The starting design was a 76-residue minibinder against the sporulation inhibitor of replication protein SirA from Erysipelotrichales. It sat with three strands across a mostly helical patch of the target.

Target sequence: MVIEMNTYKIYKLNPNVVGLLEQYPEVKNQIINIEPKNVFFTKQMECLFGNNEGVSDFIEYKLKDRYDYHRDKNKHVIDNQLTKEEMICVIHDYYIIIEANKKTNIFLDILYQISKSYVIMVEQSKNLEV

Starting design: NDPGRRIEARADRVRLGDREKALLIVKDNGRPWSFYAPLTPRMRRGGIDLREAIREALRVYPEKADLLREALRRAR

Modelled complex:
């Protein structure tokens, strides 16, 4: 049963961008509204965000012993048949997408171990469908 | 010219990682749009010029050309 999925967009801010958000609230609003597949925004992400090189390997290192975890290149999946927990994390060069049916999220915890500069945007939850 | 449409633009020099850019902010009836334009040689030596920043943004962001052209028309 997967009725409600939350989608998280995660970006790793370049060192100077944190200060920029304080000076320019308009930039913060732009980051909140970034659509990673939209051509207008893809030109900006390389300037605003850090590269996610090595993140997939670190995730696998942390999760390799879980029998409910598997990896396919940049896609990381937790699929627990007992708890019905389903989580997908896709690592892109300048952004990360997490989809999860639970609000608590092991992938977010792992990302914060890598860097405190990750900024998380919560997508609107899909309504429960019965 | 739409007298009810308010377009305001400003540009500032900002640092993004190892590079400097002109941060151009255009507000369209209060809705902000941010653009990161390259600095021309003149802007690197001197200060940011709003019209020049808008022209550079037009080259980089043709998908927002309608807004940027209107901002350029209203800029001094």
């Amino acid at each position: 049963m997967v009725i409600e999925m939350n989608t998280y967009k995660i970006y790793k801010l370049n060192p100077n961008v944190v200060g920029l958000l304080e000076q320019y609230p308009e930039v913060k609003n732009q980051i909140i509204n970034i659509e990673p597949k939209n051509v207008f925004f893809t030109k900006q992400m390389e300037c605003l965000f850090g590269n996610n090189e090595g993140v997939s390997d670190f995730i696998e290192y942390k999760l390799k012993d879980r029998y409910d975890y598997h990896r396919d290149k940049n896609k990381h999946v937790i699929d627990n048949q007992l708890t019905k927990e389903e989580m997908i994390c896709v690592i892109h060069d300048y952004y990360i997408i997490i989809e999860a049916n639970k609000k608590t999220n092991i992938f977010l915890d792992i990302l914060y171990q890598i860097s405190k500069s990750y900024v998380i945007m919560v997508e609107q939850s899909k309504n429960l469908e019965v | 010219n739409d007298p009810g449409r308010r377009i305001e633009a400003r540009a500032d020099r900002v640092r993004l990682g190892d590079r400097e850019k002109a941060l151009l902010i255009v507000k369209d009836n209060g809705r902000p749009w941010s653009f990161y334009a390259p600095l021309t040689p003149r802007m690197r030596r001197g200060g940011i010029d709003l019209r020049e920043a808008i022209r550079e943004a037009l080259r980089v962001y043709p998908e927002k050309a309608d807004l940027l052209r209107e901002a350029l028309r209203r800029a001094r």

The binder's first two strands laid Val14, Leu23 and Ile25 around the target's Tyr24, while its Arg10 and Lys27 formed salt bridges with target Glu26. The third strand hydrogen-bonded through the backbone of Ser34 to target Gln30 and Gln44. Binder Trp33 and Phe35, together with the loop after the second helix, gathered around target Phe40.

All structures and effects on binding here were computed, not measured, with each verdict reflecting how a model rated the interface.

## Trial 1: Pro32→Gln

Pro32, in the binder's third strand, rested against target Glu26. With glutamine there, predicted binding was greatly reduced, and the starting design remained the baseline. The variant could not be placed reliably, so its contacts were unknown. A long, flexible side chain may have fitted this spot poorly.

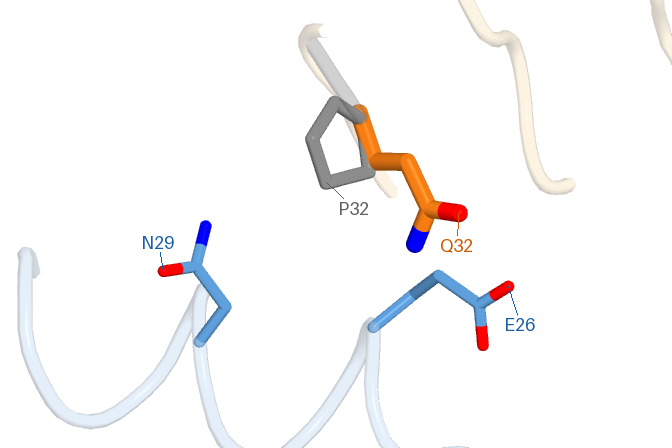
Pro32→Gln overlaid on the earlier pose, with the old side chain gray, the new one orange, and target Glu26 and Asn29 blue. Only one of the repeated predictions is pictured each time, with dashes for its possible hydrogen bonds; the text follows the consensus of the predictions, so the two can differ.

## Trial 2: Tyr36→Phe

This substitution removed the hydroxyl from a third-strand ring that touched target Gln44 and Leu48. Predicted binding was essentially unchanged, and tyrosine stayed. Phenylalanine kept those neighbours and added target Leu20 and Val27, but binder Ile25, Lys27 and Glu63 each lost some packing. The gains and losses may have cancelled.

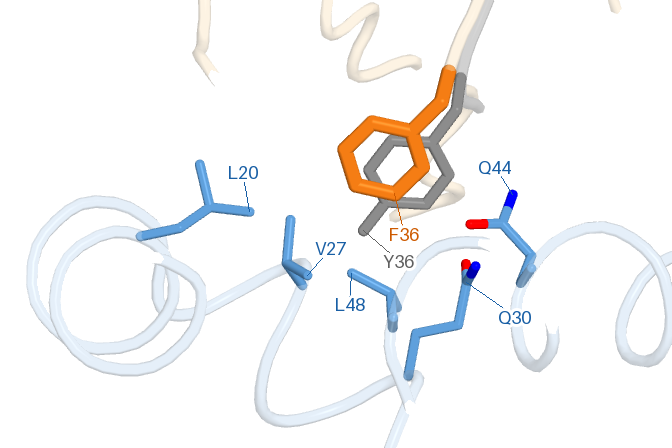
Tyr36→Phe among target Leu20, Val27, Gln30, Gln44 and Leu48.

## Trial 3: Ile25→Gln

On the binder's second strand, Ile25 lay against target Tyr24 and Glu26. Predicted affinity fell steeply with glutamine, which was discarded. No dependable binding position emerged. Isoleucine is hydrophobic and branched at its beta carbon, which suits strands, so both packing and strand shape may have suffered.

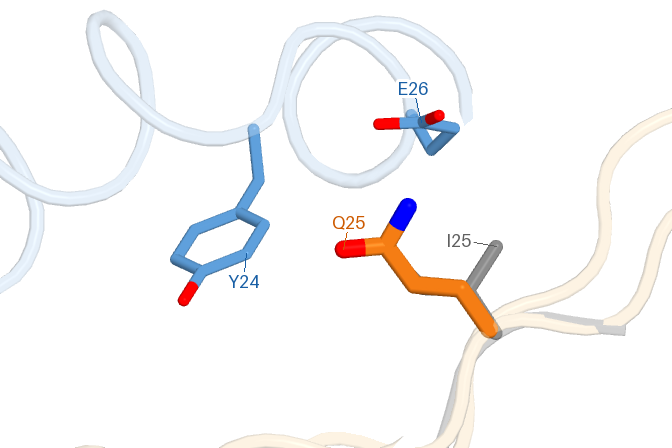
Ile25→Gln superimposed on the earlier pose, beside target Tyr24 and Glu26.

## Trial 4: Tyr61→Phe

Tyr61, in the loop after the binder's second helix, contacted target Phe40 and Lys43. The phenylalanine variant was a far poorer predicted binder and was dropped. Its ring still met both residues and also reached target Gln44, while binder Glu63 lost touch with target Val39. These small shifts hardly explained the fall, though the missing hydroxyl suggested that a polar group mattered here.

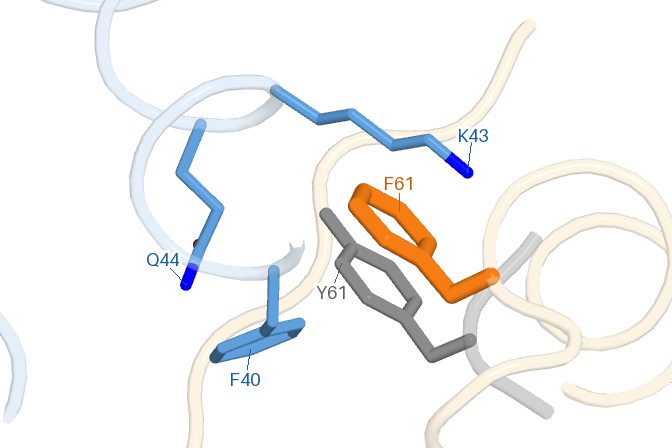
Tyr61→Phe with target Phe40, Lys43 and Gln44.

## Trial 5: Tyr61→Trp

The same tyrosine, next to target Phe40 and Lys43, was exchanged for a larger aromatic. Computed binding went down, so the baseline stood. Tryptophan touched target Phe40, Lys43 and Gln44, just as phenylalanine had. Its ring NH may have partly stood in for the hydroxyl, which would fit the smaller penalty, although no such hydrogen bond appeared.

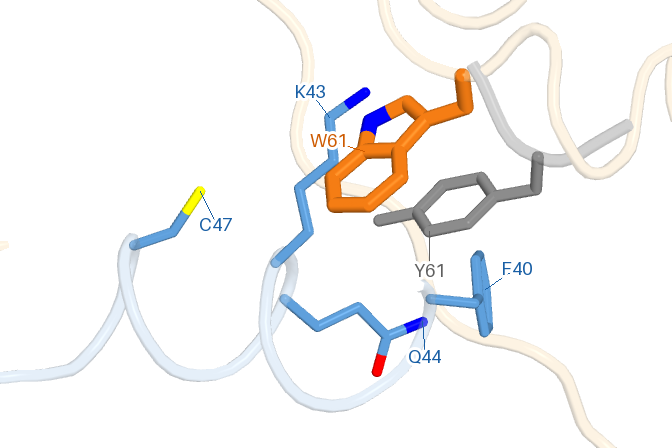
Tyr61→Trp near target Phe40, Lys43, Gln44 and Cys47.

## Trial 6: Ser34→Phe

Binder Ser34 engaged target Gln30 and Gln44 through its backbone. Putting phenylalanine there left predicted affinity about level, and it was not kept. The backbone bonds survived, and the ring met target Tyr24, Glu26, Val27 and Gln30. However, binder Arg10 lost its salt bridge, and Asp12 and Val14 stopped packing against target Tyr24. The ring seemed to gain its contacts at the first strand's expense.

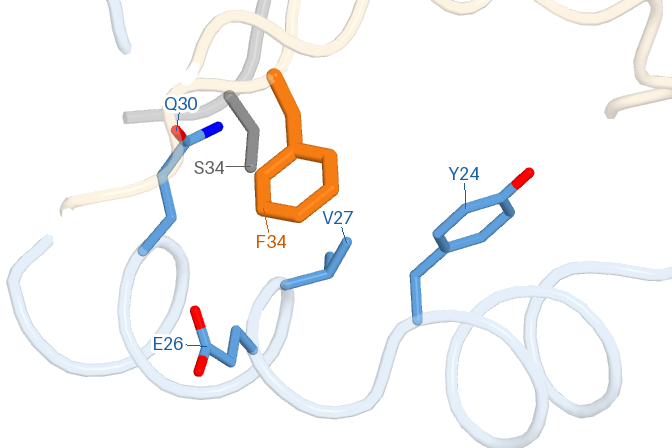
Ser34→Phe alongside target Tyr24, Glu26, Val27 and Gln30.

## Trial 7: Ile25→His

Histidine replaced the second-strand isoleucine that leaned on target Tyr24 and Glu26. By the model, this variant was much less likely to bind, and it was set aside. Its placement was too uncertain to interpret. Like glutamine, histidine is more polar and lacks beta branching, supporting the idea that the position needed a hydrophobic strand former.

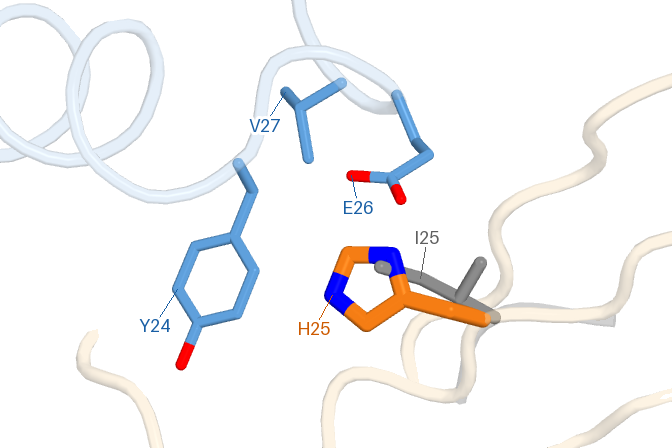
Ile25→His laid over the earlier pose, with target Tyr24, Glu26 and Val27.

## Trial 8: Val60→Asn

Val60, at the end of the binder's second helix, made a backbone hydrogen bond to target Lys43. Asparagine reduced predicted binding and was not adopted. The bond persisted, so the contacts offered no explanation. Asparagine may have supported the helix or its internal packing less well.

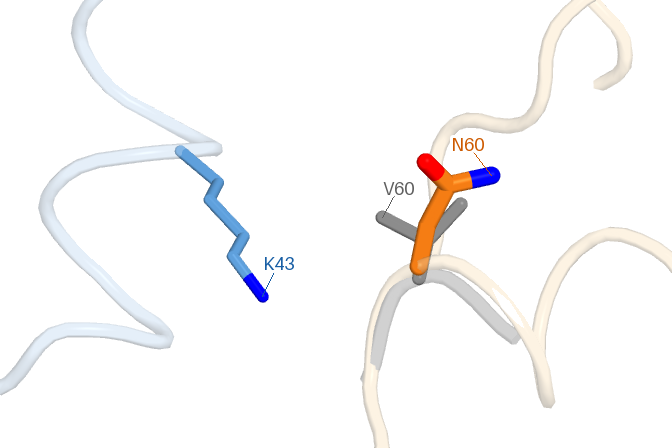
Val60→Asn next to target Lys43.

## Trial 9: Glu63→Val

The binder's loop residue Glu63 touched target Val39 and Phe40, hydrogen-bonded to the latter's backbone, and formed a salt bridge with target Lys43. Computed binding went down sharply with valine, so glutamate stayed. Only the packing against Phe40 remained, and binder Val60 also lost its bond to Lys43. A short, uncharged side chain probably left the loop without its polar anchor.

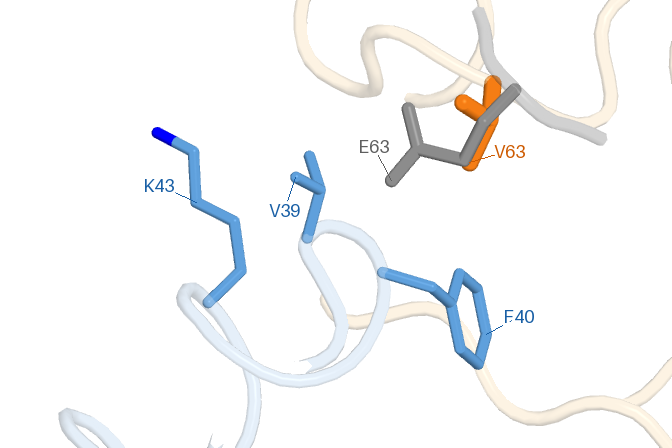
Glu63→Val facing target Val39, Phe40 and Lys43.

## Trial 10: Ser34→Thr

This substitution added a methyl group to the third-strand serine, whose backbone bonded to target Gln30 and Gln44. Predicted affinity rose, and the variant became the baseline.

Thr34 kept the backbone bonds, added a side-chain hydrogen bond to target Gln44, and nestled against target Glu26 and Val27. Binder Ile25 lost contact with target Tyr24, but the first strand held its interactions. Threonine probably filled the space without phenylalanine's crowding, and its branching may have steadied the strand.

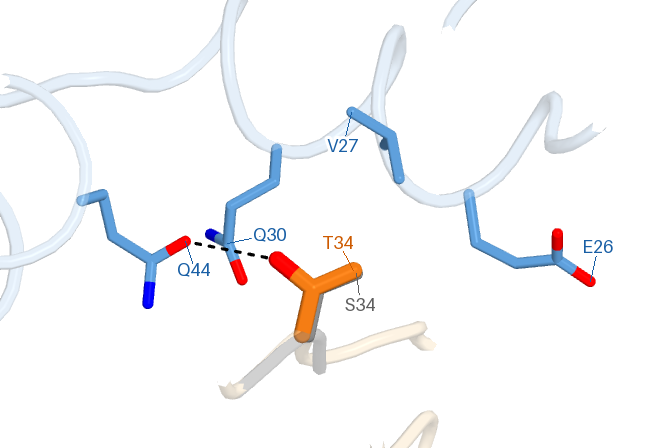
Ser34→Thr amid target Glu26, Val27, Gln30 and Gln44.

## Trial 11: Pro32→Asn

In the new baseline, binder Pro32 touched target Glu26 and Asn29. Asparagine made little difference to computed binding and was not carried forward. It retained only the Glu26 contact, while binder Lys27 lost its packing and salt bridge there. Proline thus appeared replaceable. The contrast with glutamine could have reflected asparagine's shorter length or the presence of Thr34.

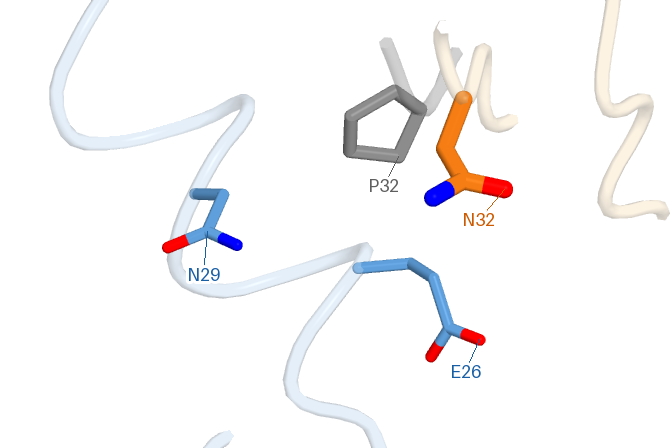
Pro32→Asn beside target Glu26 and Asn29.

## Trial 12: Val14→Leu

Val14, on the binder's first strand, sat against target Leu20 and Tyr24. Leucine gave a comparable predicted binder, and the baseline kept valine. The longer side chain only grazed target Asn16, Leu20 and Leu48. Binder Arg19 and Lys21 picked up target Cys47, and binder Leu23 reached target Leu20, but Arg10 and Asp12 let go of target Glu26 and Tyr24, respectively. The sheet apparently shifted, trading one set of contacts for another.

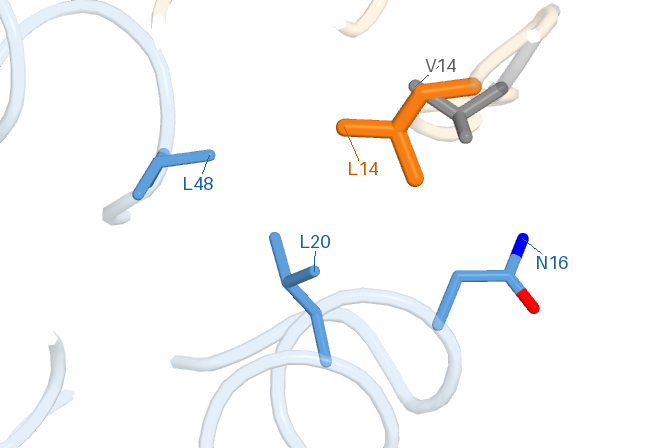
Val14→Leu with the old binder overlaid on the new pose, near target Asn16, Leu20 and Leu48.

## Trial 13: Phe35→Val

The ring of Phe35, on the binder's third strand, met target Phe40. Predicted affinity fell with valine, and the substitution was rejected. Valine still touched Phe40, but binder Glu63 lost its packing and hydrogen bond with that residue. The larger ring may have helped hold Phe40 and the binder's loop together.

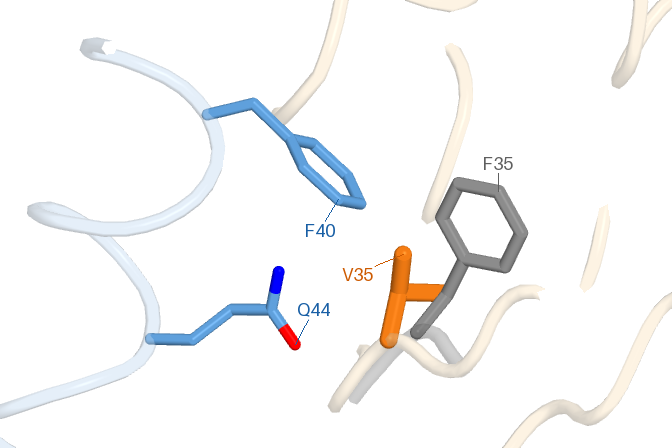
Phe35→Val with target Phe40 and Gln44.

## Trial 14: Leu16→Ile

Leu16, on the binder's first strand, only brushed target Leu20, Cys47 and Leu48. Swapping it for its isomer improved predicted binding, and Ile16 joined Thr34 in the baseline. Isoleucine settled against target Leu20 and Cys47, although binder Glu63 lost its hydrogen bond to the backbone of target Phe40. Moving the branch nearer the backbone probably matched this hydrophobic patch more closely.

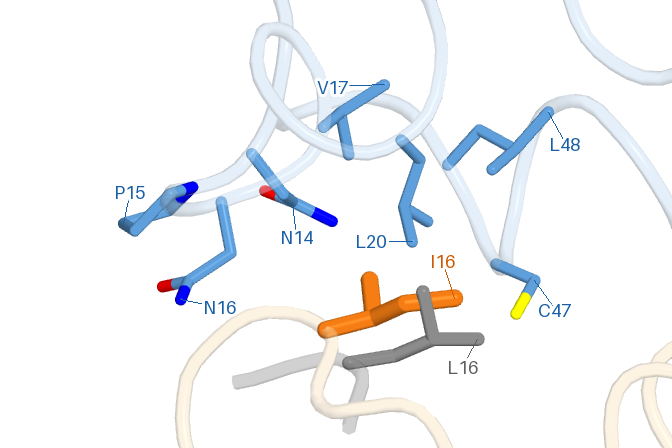
Leu16→Ile among target Asn14, Pro15, Asn16, Val17, Leu20, Cys47 and Leu48.

## Trial 15: Gly17→Phe

In this baseline, Gly17 in the loop after the binder's first strand shared a backbone-to-backbone hydrogen bond with target Pro15. Phenylalanine made a much poorer predicted binder and was not retained. The model found no convincing arrangement for the pair. The loop may have needed glycine's unusual backbone angles or its close approach to the target.

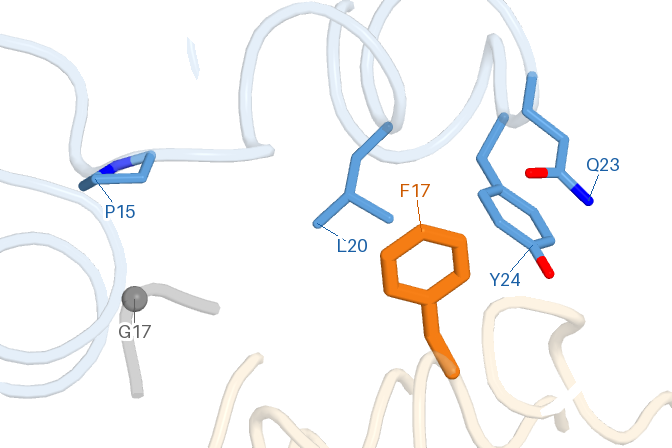
Gly17→Phe superimposed on the earlier pose, with target Pro15, Leu20, Gln23 and Tyr24.

## Trial 16: Gly17→Arg

The glycine bonded to target Pro15 was next replaced with flexible, charged arginine. Predicted binding was again severely reduced, leaving the baseline as it was. No trustworthy contacts could be read. Similar results from such different side chains suggested that losing glycine was itself the problem, though small replacements were not tested.

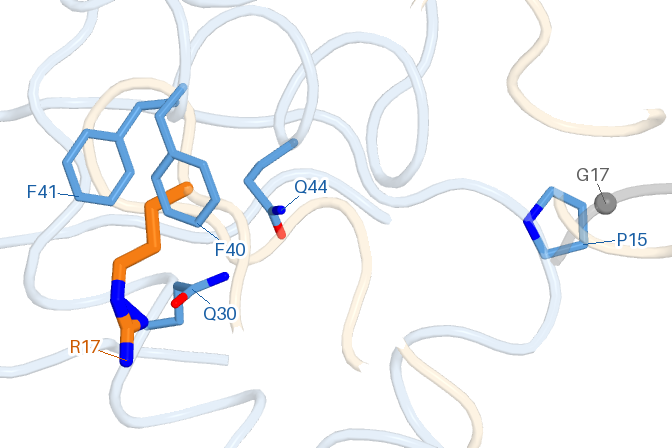
Gly17→Arg overlaid on the earlier pose, with target Pro15, Gln30, Phe40, Phe41 and Gln44.

## The resulting design

The best design carried Ser34→Thr and Leu16→Ile and was a far better predicted binder than the start, with a confidently modelled interface. In that complex, the Thr34 side chain bonded to target Gln30 instead of Gln44. Binder Tyr61 hydrogen-bonded to target Gln44, consistent with a role for its hydroxyl.

Final design: NDPGRRIEARADRVRIGDREKALLIVKDNGRPWTFYAPLTPRMRRGGIDLREAIREALRVYPEKADLLREALRRAR

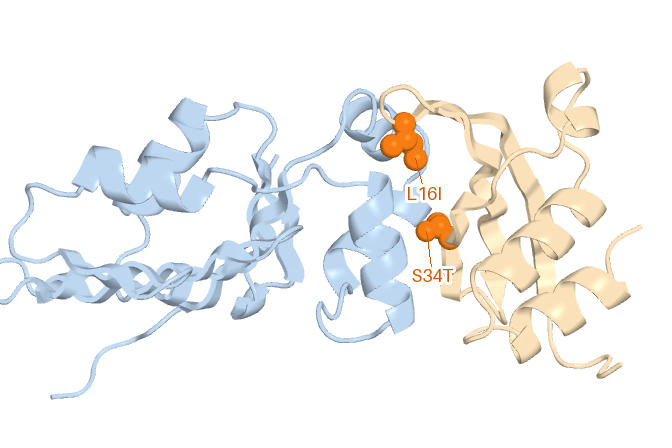
The final complex, with the target pale blue, the binder pale orange, and the side chains from Leu16→Ile and Ser34→Thr as orange spheres.

For this target, the predictions favored compact, beta-branched side chains at three binder strand positions: isoleucine at 16 against target Leu20 and Cys47, isoleucine at 25 against target Tyr24 and Glu26, and threonine at 34, combining packing with hydrogen bonds to the target's glutamines. Around target Phe40 and Lys43, they preferred a binder with phenylalanine at 35, valine at 60, a hydroxyl-bearing ring at 61 and an acidic side chain at 63.

They disfavored bulky replacements for binder Gly17, polar residues at 25, glutamine at 32, and loss of the Tyr61 hydroxyl or Glu63 carboxylate. Extra bulk at 14 or a ring at 34 merely rearranged contacts, while the predicted gains came from small changes in shape that tightened the existing fit.